The target was a fibroblast growth factor from Cucujiformia, or possibly one domain of it.

Target sequence: MNNPFGNKYKLYSETGYNLTIRNDGTILGTKDDFDPDVNLQILQGDEVGHVRIQGVSTNLFVCFNKNGKLYGEADKNKFGTIFEESFAGSYTSYRSVAYPDWYLGIKKSGLTKRGPKTLWGTRSTKFLPRRWQLE

Starting nanobody, numbered sequentially rather than by an antibody scheme: QVKLQQSGGGLVQPGGSLRLSCAASESISGINEMGWYRQAPGNQRELVATINSYGTTFYADSVKGRFTISRDNAKNTVYLQMNNLEPGDTAVYYCNLKRLDDDDDVERYWGQGTQVTVSS

Here is the predicted structure of the unmutated complex.
Amino acid sequence: MNNPFGNKYKLYSETGYNLTIRNDGTILGTKDDFDPDVNLQILQGDEVGHVRIQGVSTNLFVCFNKNGKLYGEADKNKFGTIFEESFAGSYTSYRSVAYPDWYLGIKKSGLTKRGPKTLWGTRSTKFLPRRWQLE
Amino acid sequence: QVKLQQSGGGLVQPGGSLRLSCAASESISGINEMGWYRQAPGNQRELVATINSYGTTFYADSVKGRFTISRDNAKNTVYLQMNNLEPGDTAVYYCNLKRLDDDDDVERYWGQGTQVTVSS
Repeated sequence: MNNPFGNKYKLYSETGYNLTIRNDGTILGTKDDFDPDVNLQILQGDEVGHVRIQGVSTNLFVCFNKNGKLYGEADKNKFGTIFEESFAGSYTSYRSVAYPDWYLGIKKSGLTKRGPKTLWGTRSTKFLPRRWQLE
Repeated sequence: QVKLQQSGGGLVQPGGSLRLSCAASESISGINEMGWYRQAPGNQRELVATINSYGTTFYADSVKGRFTISRDNAKNTVYLQMNNLEPGDTAVYYCNLKRLDDDDDVERYWGQGTQVTVSS
């Protein structure tokens, strides 16, 4: 995809939060649409359908570690930074390539879901990508 | 508690076929994912295939094109059709169910395991 305006999104979970990546590497949801940490870019991976998800304000990548925790990773080459897009109606889910039965998820509390506790098709793993623009 | 009753398995020659079955003691018509994992001696349990309640499937690279997962919700059963079996497929195969509890948390249930041995 060579559209420079097509890779900048907020990821809004069906549980009611925008995904954020904080400077300290914490990932969580916020209801504040104007929080700068909700502004993401979704970068094409090496294979079709594979992406990395980067916080624009922090330059950190969404990453799963081996224990199923989501965190912000500075090294884009960590295998846990690669996700496969999967479509569920108008929503998108992000499956870990490194841990293929784990999905990106935000609980109803706004905290991230541990990978082993995720299930495709549930509200916590469904995201609506919304375009954003710099102000 | 959901019980998962596994059947099938056994000893086959390379190139052979087996069909594994896994029946759940409760309805699997809600949002859920069923799947098969396997574990050879000395190795960690690995994901083989999954199928969710909408029919979407995933296969590990090592089994793509040879294995087919399917489900019959009326029988609360998931199947794994294993074709062109290789010695590297020798393992104990475990059925798995993931479903939501009352708080939208995911619970996982495991079957007891079924031995598959591929040997000349």

All structures were computed, and every statement about binding is a prediction drawn from a modelled interface, not a measurement.

The first trial, F58L in CDR2, was predicted to weaken binding. The binder's F58 had rested against R95 and P100 of the target, whereas the leucine variant could not be placed with confidence. In this setting the broad aromatic face may have helped to seat the nanobody.

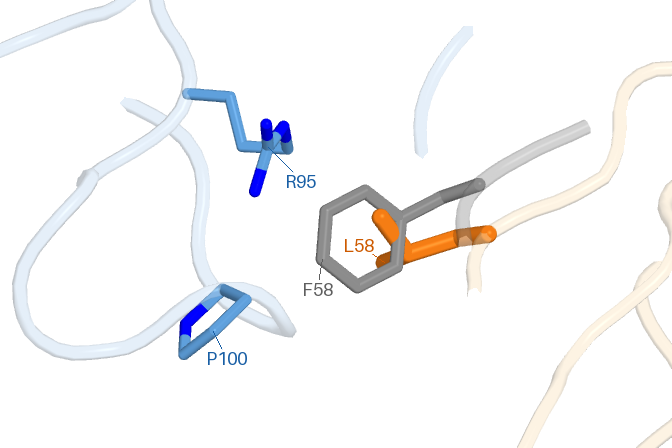
F58L beside target R95 and P100, with the old side chain in gray, the new in orange and target residues in blue. The close-ups each come from a single predicted structure, whose polar contacts are dashed; some don't hold up in repeat predictions, and the text doesn't count them.

T56R/D104E was expected to enhance affinity. In CDR2, T56 had only grazed the target's W120, while the longer arginine packed against it. In CDR3, E104 preserved the aspartate's salt bridge to target K108 and added a backbone hydrogen bond with K113. Binder I31 and Y54 also reached target T122 and G121, respectively, although N52 slipped off W120. Greater reach at either position could have helped, and both swaps were carried forward in the template, the best design so far.

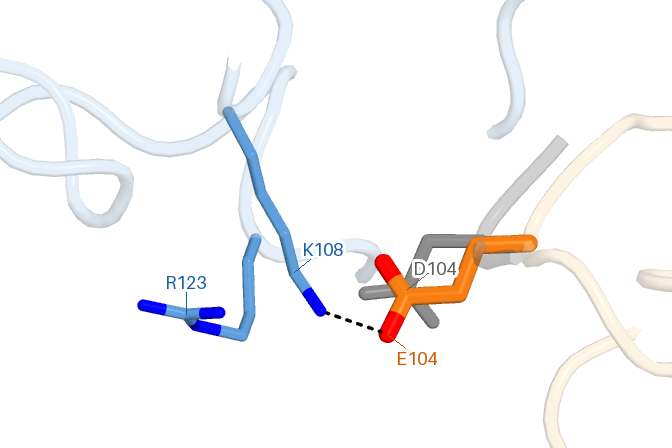
D104E near target K108 and R123.

The third trial, R99W/L100Y, was predicted to destabilize the complex severely. Of these CDR3 residues, R99 had brushed the target's L119 and L100 had lain against T122. No reliable binding mode emerged for the variant. Two adjacent aromatics may have crowded the loop, but their effects could not be separated.

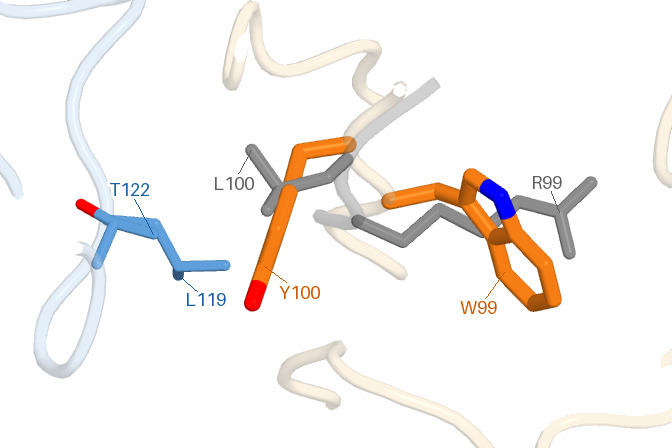
R99W and L100Y near target L119 and T122.

With R56Y/K98Q, the nanobody was predicted to bind much more weakly, and its position became uncertain. R56 had packed on target W120, while K98 in CDR3 had hydrogen-bonded to the backbone of D101 and T118 and leaned on L119. Glutamine is shorter and uncharged, so it plausibly failed to replace the lysine, though the tyrosine may have contributed.

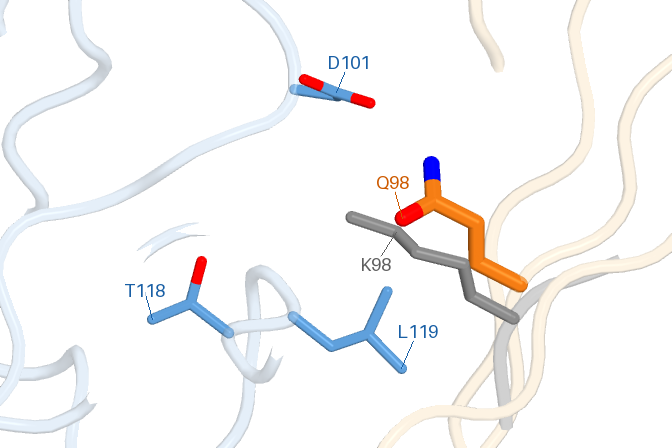
K98Q with target D101, T118 and L119.

N32D/E33M, in CDR1, was expected to reduce affinity sharply. Both original residues had only skimmed the target's L119, with E33 also near Y103, yet the variant had no dependable placement. Such faint contacts did not explain the loss.

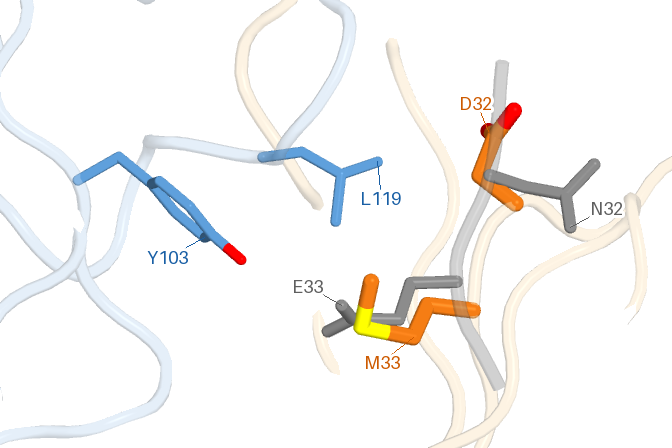
N32D and E33M near target Y103 and L119.

The sixth trial, N32H/L100Q, was predicted to leave affinity about unchanged, and the template was retained. H32 grazed target L119 as the asparagine had, and Q100 took over the leucine's packing on T122. The framework residues Y37 and L47 settled against target D101 without a net benefit. Position 100 could evidently accommodate a flexible polar side chain, at least in this pairing.

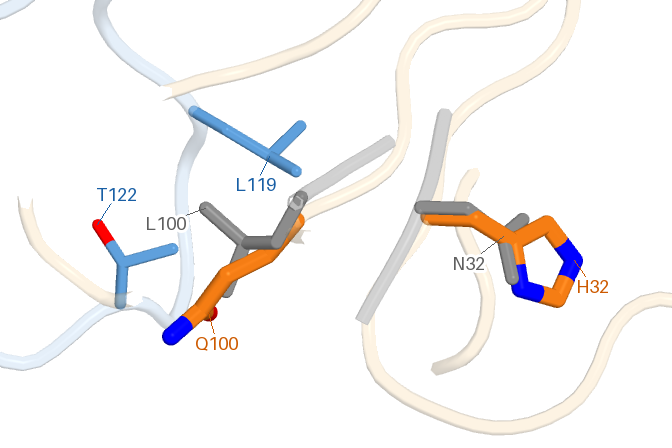
N32H and L100Q beside target L119 and T122.

I31S was predicted to bind more weakly. This CDR1 isoleucine had packed against the target's L119 and T122, whereas serine made only glancing contact with L119, W120 and G121. New packing of binder N52 on W120 and L100 on L119 did not compensate, suggesting that this patch needed nonpolar bulk at position 31.

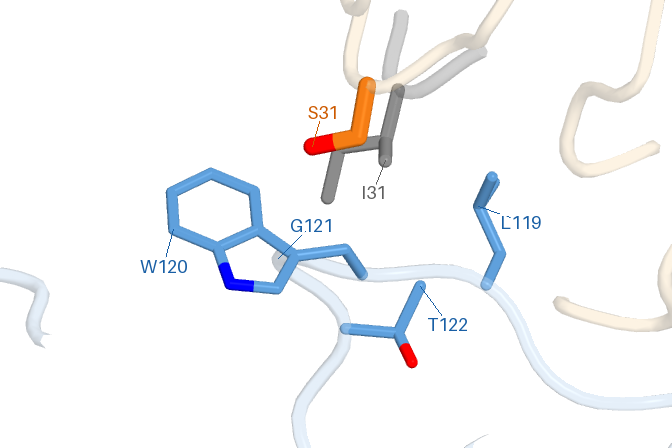
I31S against target L119, W120, G121 and T122.

For N32V alone, the prediction was a greatly destabilized complex, with no trustworthy pose. Because N32 had scarcely met the target's L119, lost contact was an unlikely cause. Valine branches close to the backbone and may have disfavored a CDR1 shape that asparagine and histidine allowed.

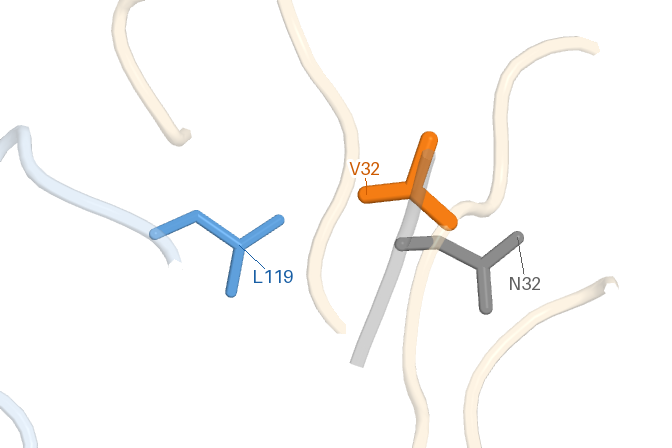
N32V near target L119.

The ninth trial, Y54F/R56I, was expected to have little effect on affinity and was not adopted. In CDR2, F54 covered target W120 and G121 just as tyrosine had, I56 maintained the packing on W120, and framework L47 came against D101. Neither the hydroxyl at 54 nor the charge at 56 appeared essential to these contacts.

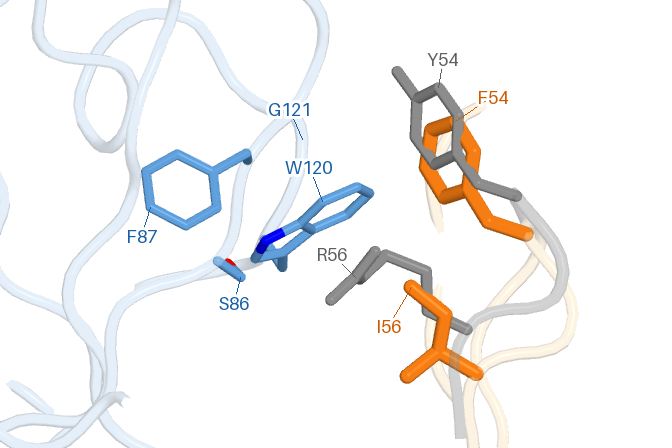
Y54F and R56I with target S86, F87, W120 and G121.

R99L was predicted to bind far more tightly and became the template. The arginine had only brushed target L119, and the leucine made no lasting contact, so the benefit was probably indirect. Binder E33 now packed on L119 and Y37 on D101, although E33 also approached the like charge of D101. K98 gave up its hydrogen bonds to the target backbone at D101 and T118, and in this design formed a salt bridge with D101. Leucine may have let CDR3 and its neighbors settle differently.

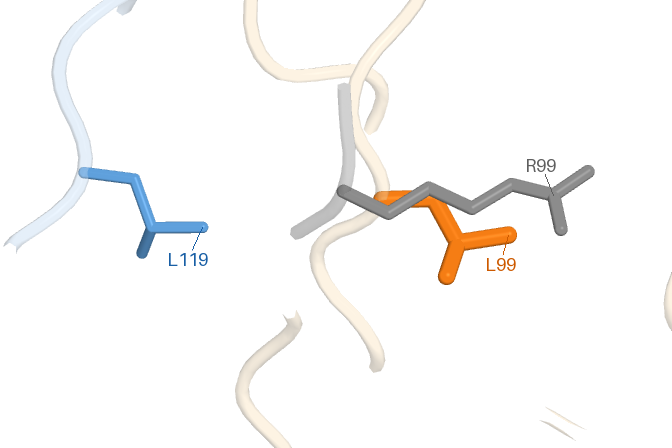
R99L near target L119.

Made on this new template, R56T/F58Y was expected to reduce affinity greatly. R56 had packed on the target's W120 despite lying near the positive R95; threonine kept no steady contact, and binder Y54 lost its packing on G121. Y58 retained the contacts with target R95 and P100. The contacts thus pointed to threonine being too small, although a cost from the added hydroxyl at 58 could not be excluded.

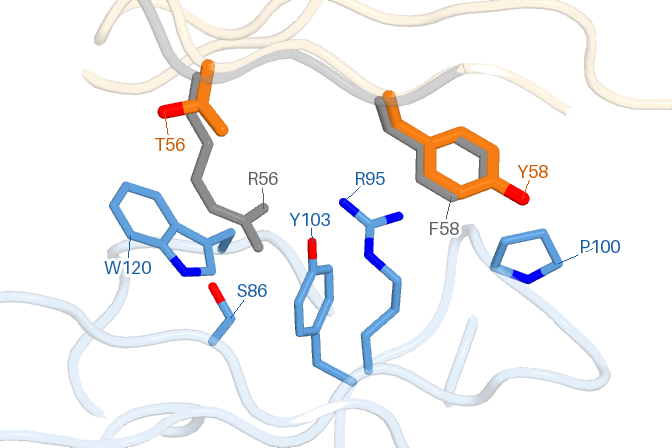
R56T and F58Y among target S86, R95, P100, Y103 and W120.

The twelfth trial, K98Y/V106Y, was predicted to destabilize the complex strongly and gave no reliable pose. K98 had paired with target D101 and packed on L119. V106, also in CDR3, had fitted against K117, T118 and L119, sharing a main-chain hydrogen bond with K117. The tyrosines removed a complementary charge and enlarged a closely packed residue, either of which could have been responsible.

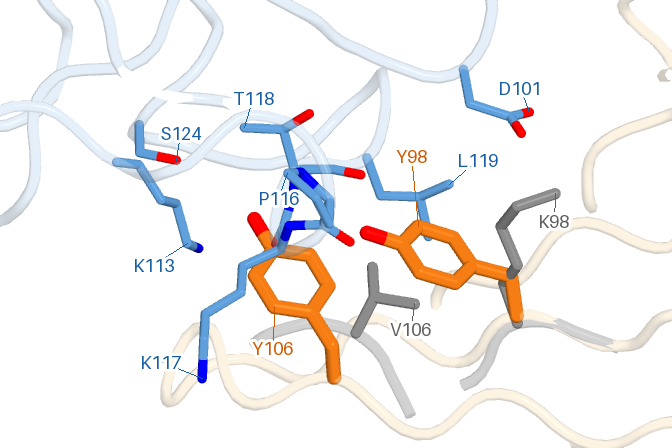
K98Y and V106Y laid onto the template's pose, with target D101, K113, P116 to L119 and S124.

Weaker binding was predicted for N52P/L100I. Isoleucine preserved the leucine's packing on target L119 and T122, and binder E104 gained contact with T122 and R123. In CDR2, however, proline lost the asparagine's light touch on W120, while Y54 came off G121 and R56 off W120. This pattern suggested that the rigid proline had distorted CDR2, though it was never tried alone.

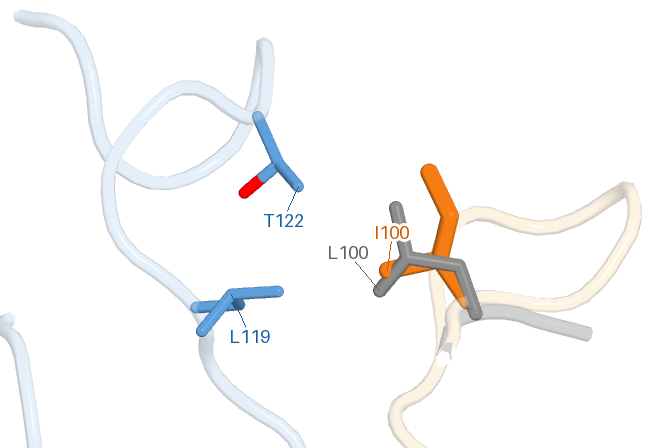
L100I against target L119 and T122.

Y54F/F58L was predicted to stabilize the complex, and both swaps entered the template. F54 kept the packing on target W120 and G121, while L58 held R95 but no longer packed on P100. These contacts did not account for the improvement. F58L had been unfavorable in the starting design and Y54F neutral alongside R56I, so their value apparently depended on the surrounding sequence.

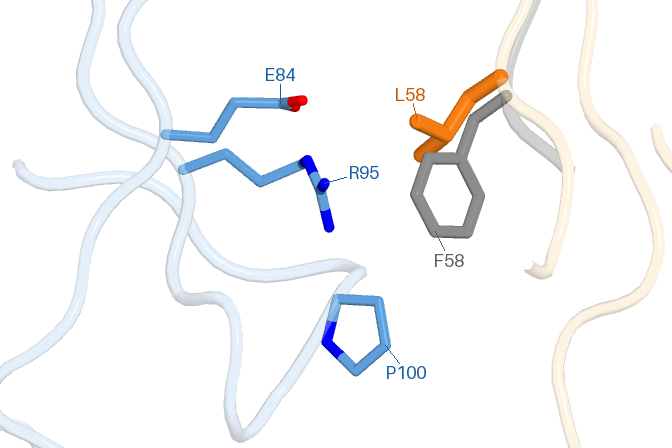
F58L with target E84, R95 and P100.

The fifteenth trial, F54L/D103F, was expected to reduce affinity substantially. L54 still met the target's W120 but not G121. In CDR3, the binder's D103 had been in faint contact with target K113, and phenylalanine found no stable partner. A new salt bridge from binder R108 to D101 did not offset the changes. Losing either the ring at 54 or an acid near the lysine could have been costly.

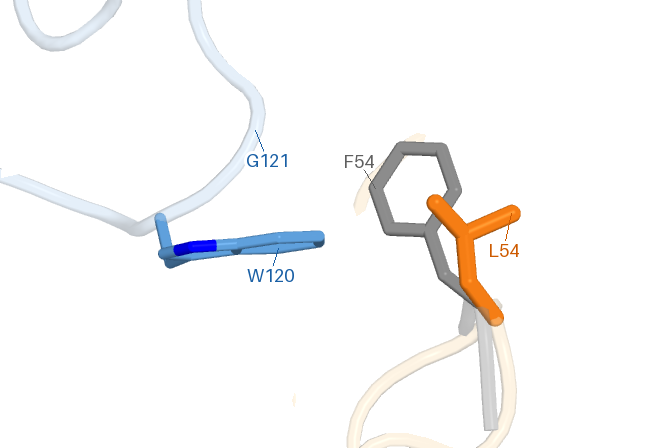
F54L beside target W120 and G121.

L100P/R108S was predicted to bind much more weakly. Proline kept the contact with target L119 but lost T122, and serine could not reproduce the hydrogen bond from binder R108 to the backbone of P116. Binder D105 also ceased packing on K117. E104 gained packing on T122 and a hydrogen bond to the S124 backbone, and E33 moved away from D101, but these shifts were insufficient. Both swaps plausibly loosened the hold of CDR3.

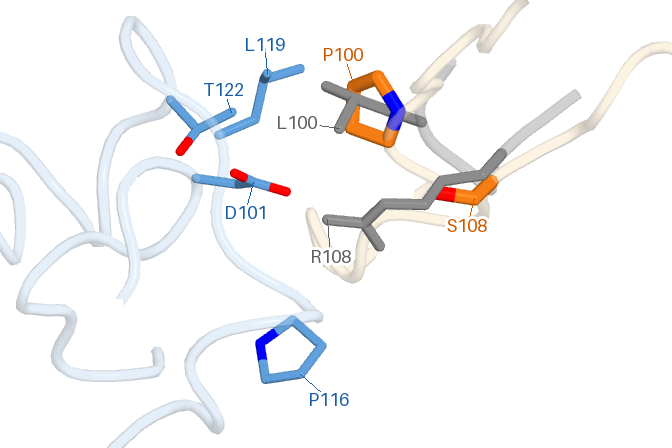
L100P and R108S with target D101, P116, L119 and T122.

A heavily destabilized complex was predicted for F54M/K98Q, which could not be positioned reliably. The swaps removed the ring lying on target W120 and G121 and the lysine that paired with D101 and packed on L119. Every variant lacking K98 had fared poorly, consistent with a need for its charge and length, although each carried a second swap.

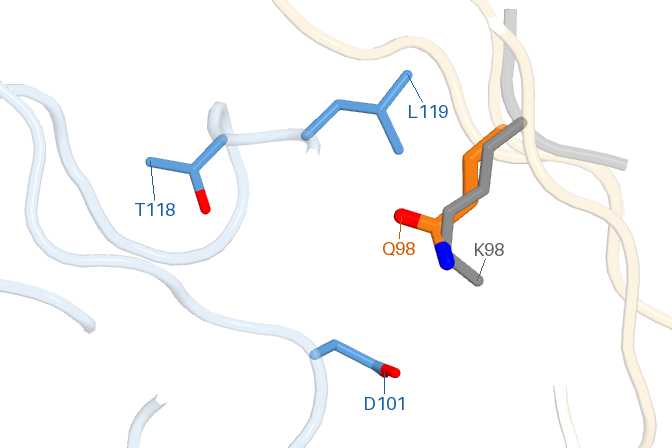
K98Q near target D101, T118 and L119.

F54I was expected to reduce affinity sharply. Like leucine, isoleucine stayed on the target's W120 but lost G121, and the salt bridge from binder R108 to D101 again appeared without rescuing the design. This single swap suggested that hydrophobicity was not enough, and that a flat ring was needed to span the tryptophan and the adjoining glycine.

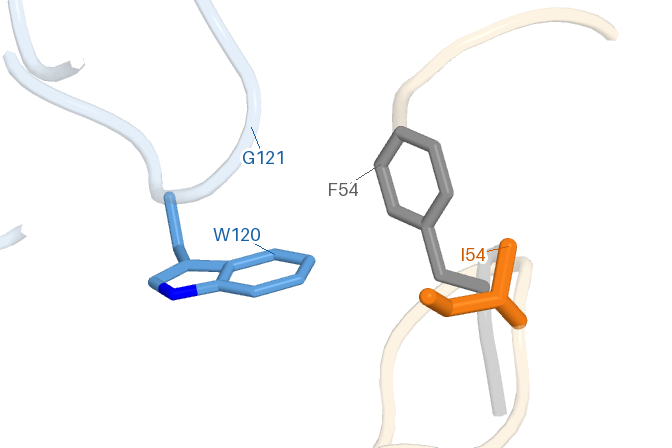
F54I beside target W120 and G121.

The best design overall came from the fourteenth trial and carried Y54F, T56R, F58L, R99L and D104E. Its interface was modelled with confidence, and it was predicted to bind far more tightly than the starting nanobody.

Final sequence: QVKLQQSGGGLVQPGGSLRLSCAASESISGINEMGWYRQAPGNQRELVATINSFGRTLYADSVKGRFTISRDNAKNTVYLQMNNLEPGDTAVYYCNLKLLDDDEDVERYWGQGTQVTVSS

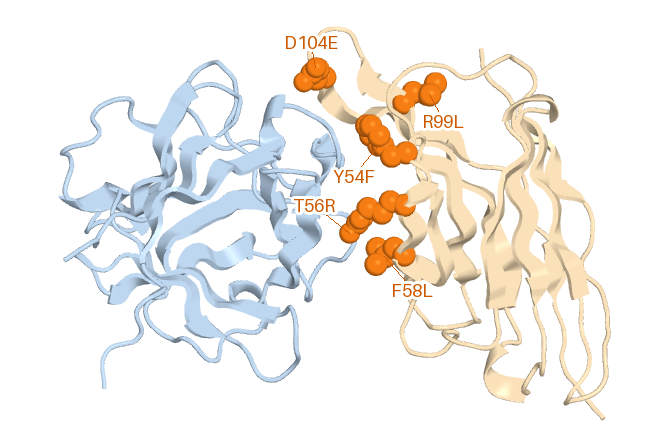
The final complex, with the target in pale blue, the binder in pale orange and side chains differing from the start as orange spheres.

Taken together, the predictions favored nonpolar cover for the target loop from K117 to T122. This came from binder I31 and L100 on L119 and T122, a compact V106 along K117 to L119, an aromatic ring at 54 across W120 and G121, and arginine or isoleucine at 56 against W120. Polar contacts surrounded this core: binder K98 and Y37 engaged target D101, E104 and D105 engaged the region of K113 and K117, and R108 reached the P116 backbone. Leucine was preferred to arginine at 99 despite making no steady contact, while leucine at 58, against target R95, was favored only in the later design with F54.

On the binder, the predictions argued most directly against serine at 31, valine at 32 and isoleucine at 54. Paired swaps also counselled, less certainly, against other non-aromatic residues at 54, replacing K98, shortening residue 56 or 108, placing proline at 52 or 100, and adding bulky aromatics to CDR3.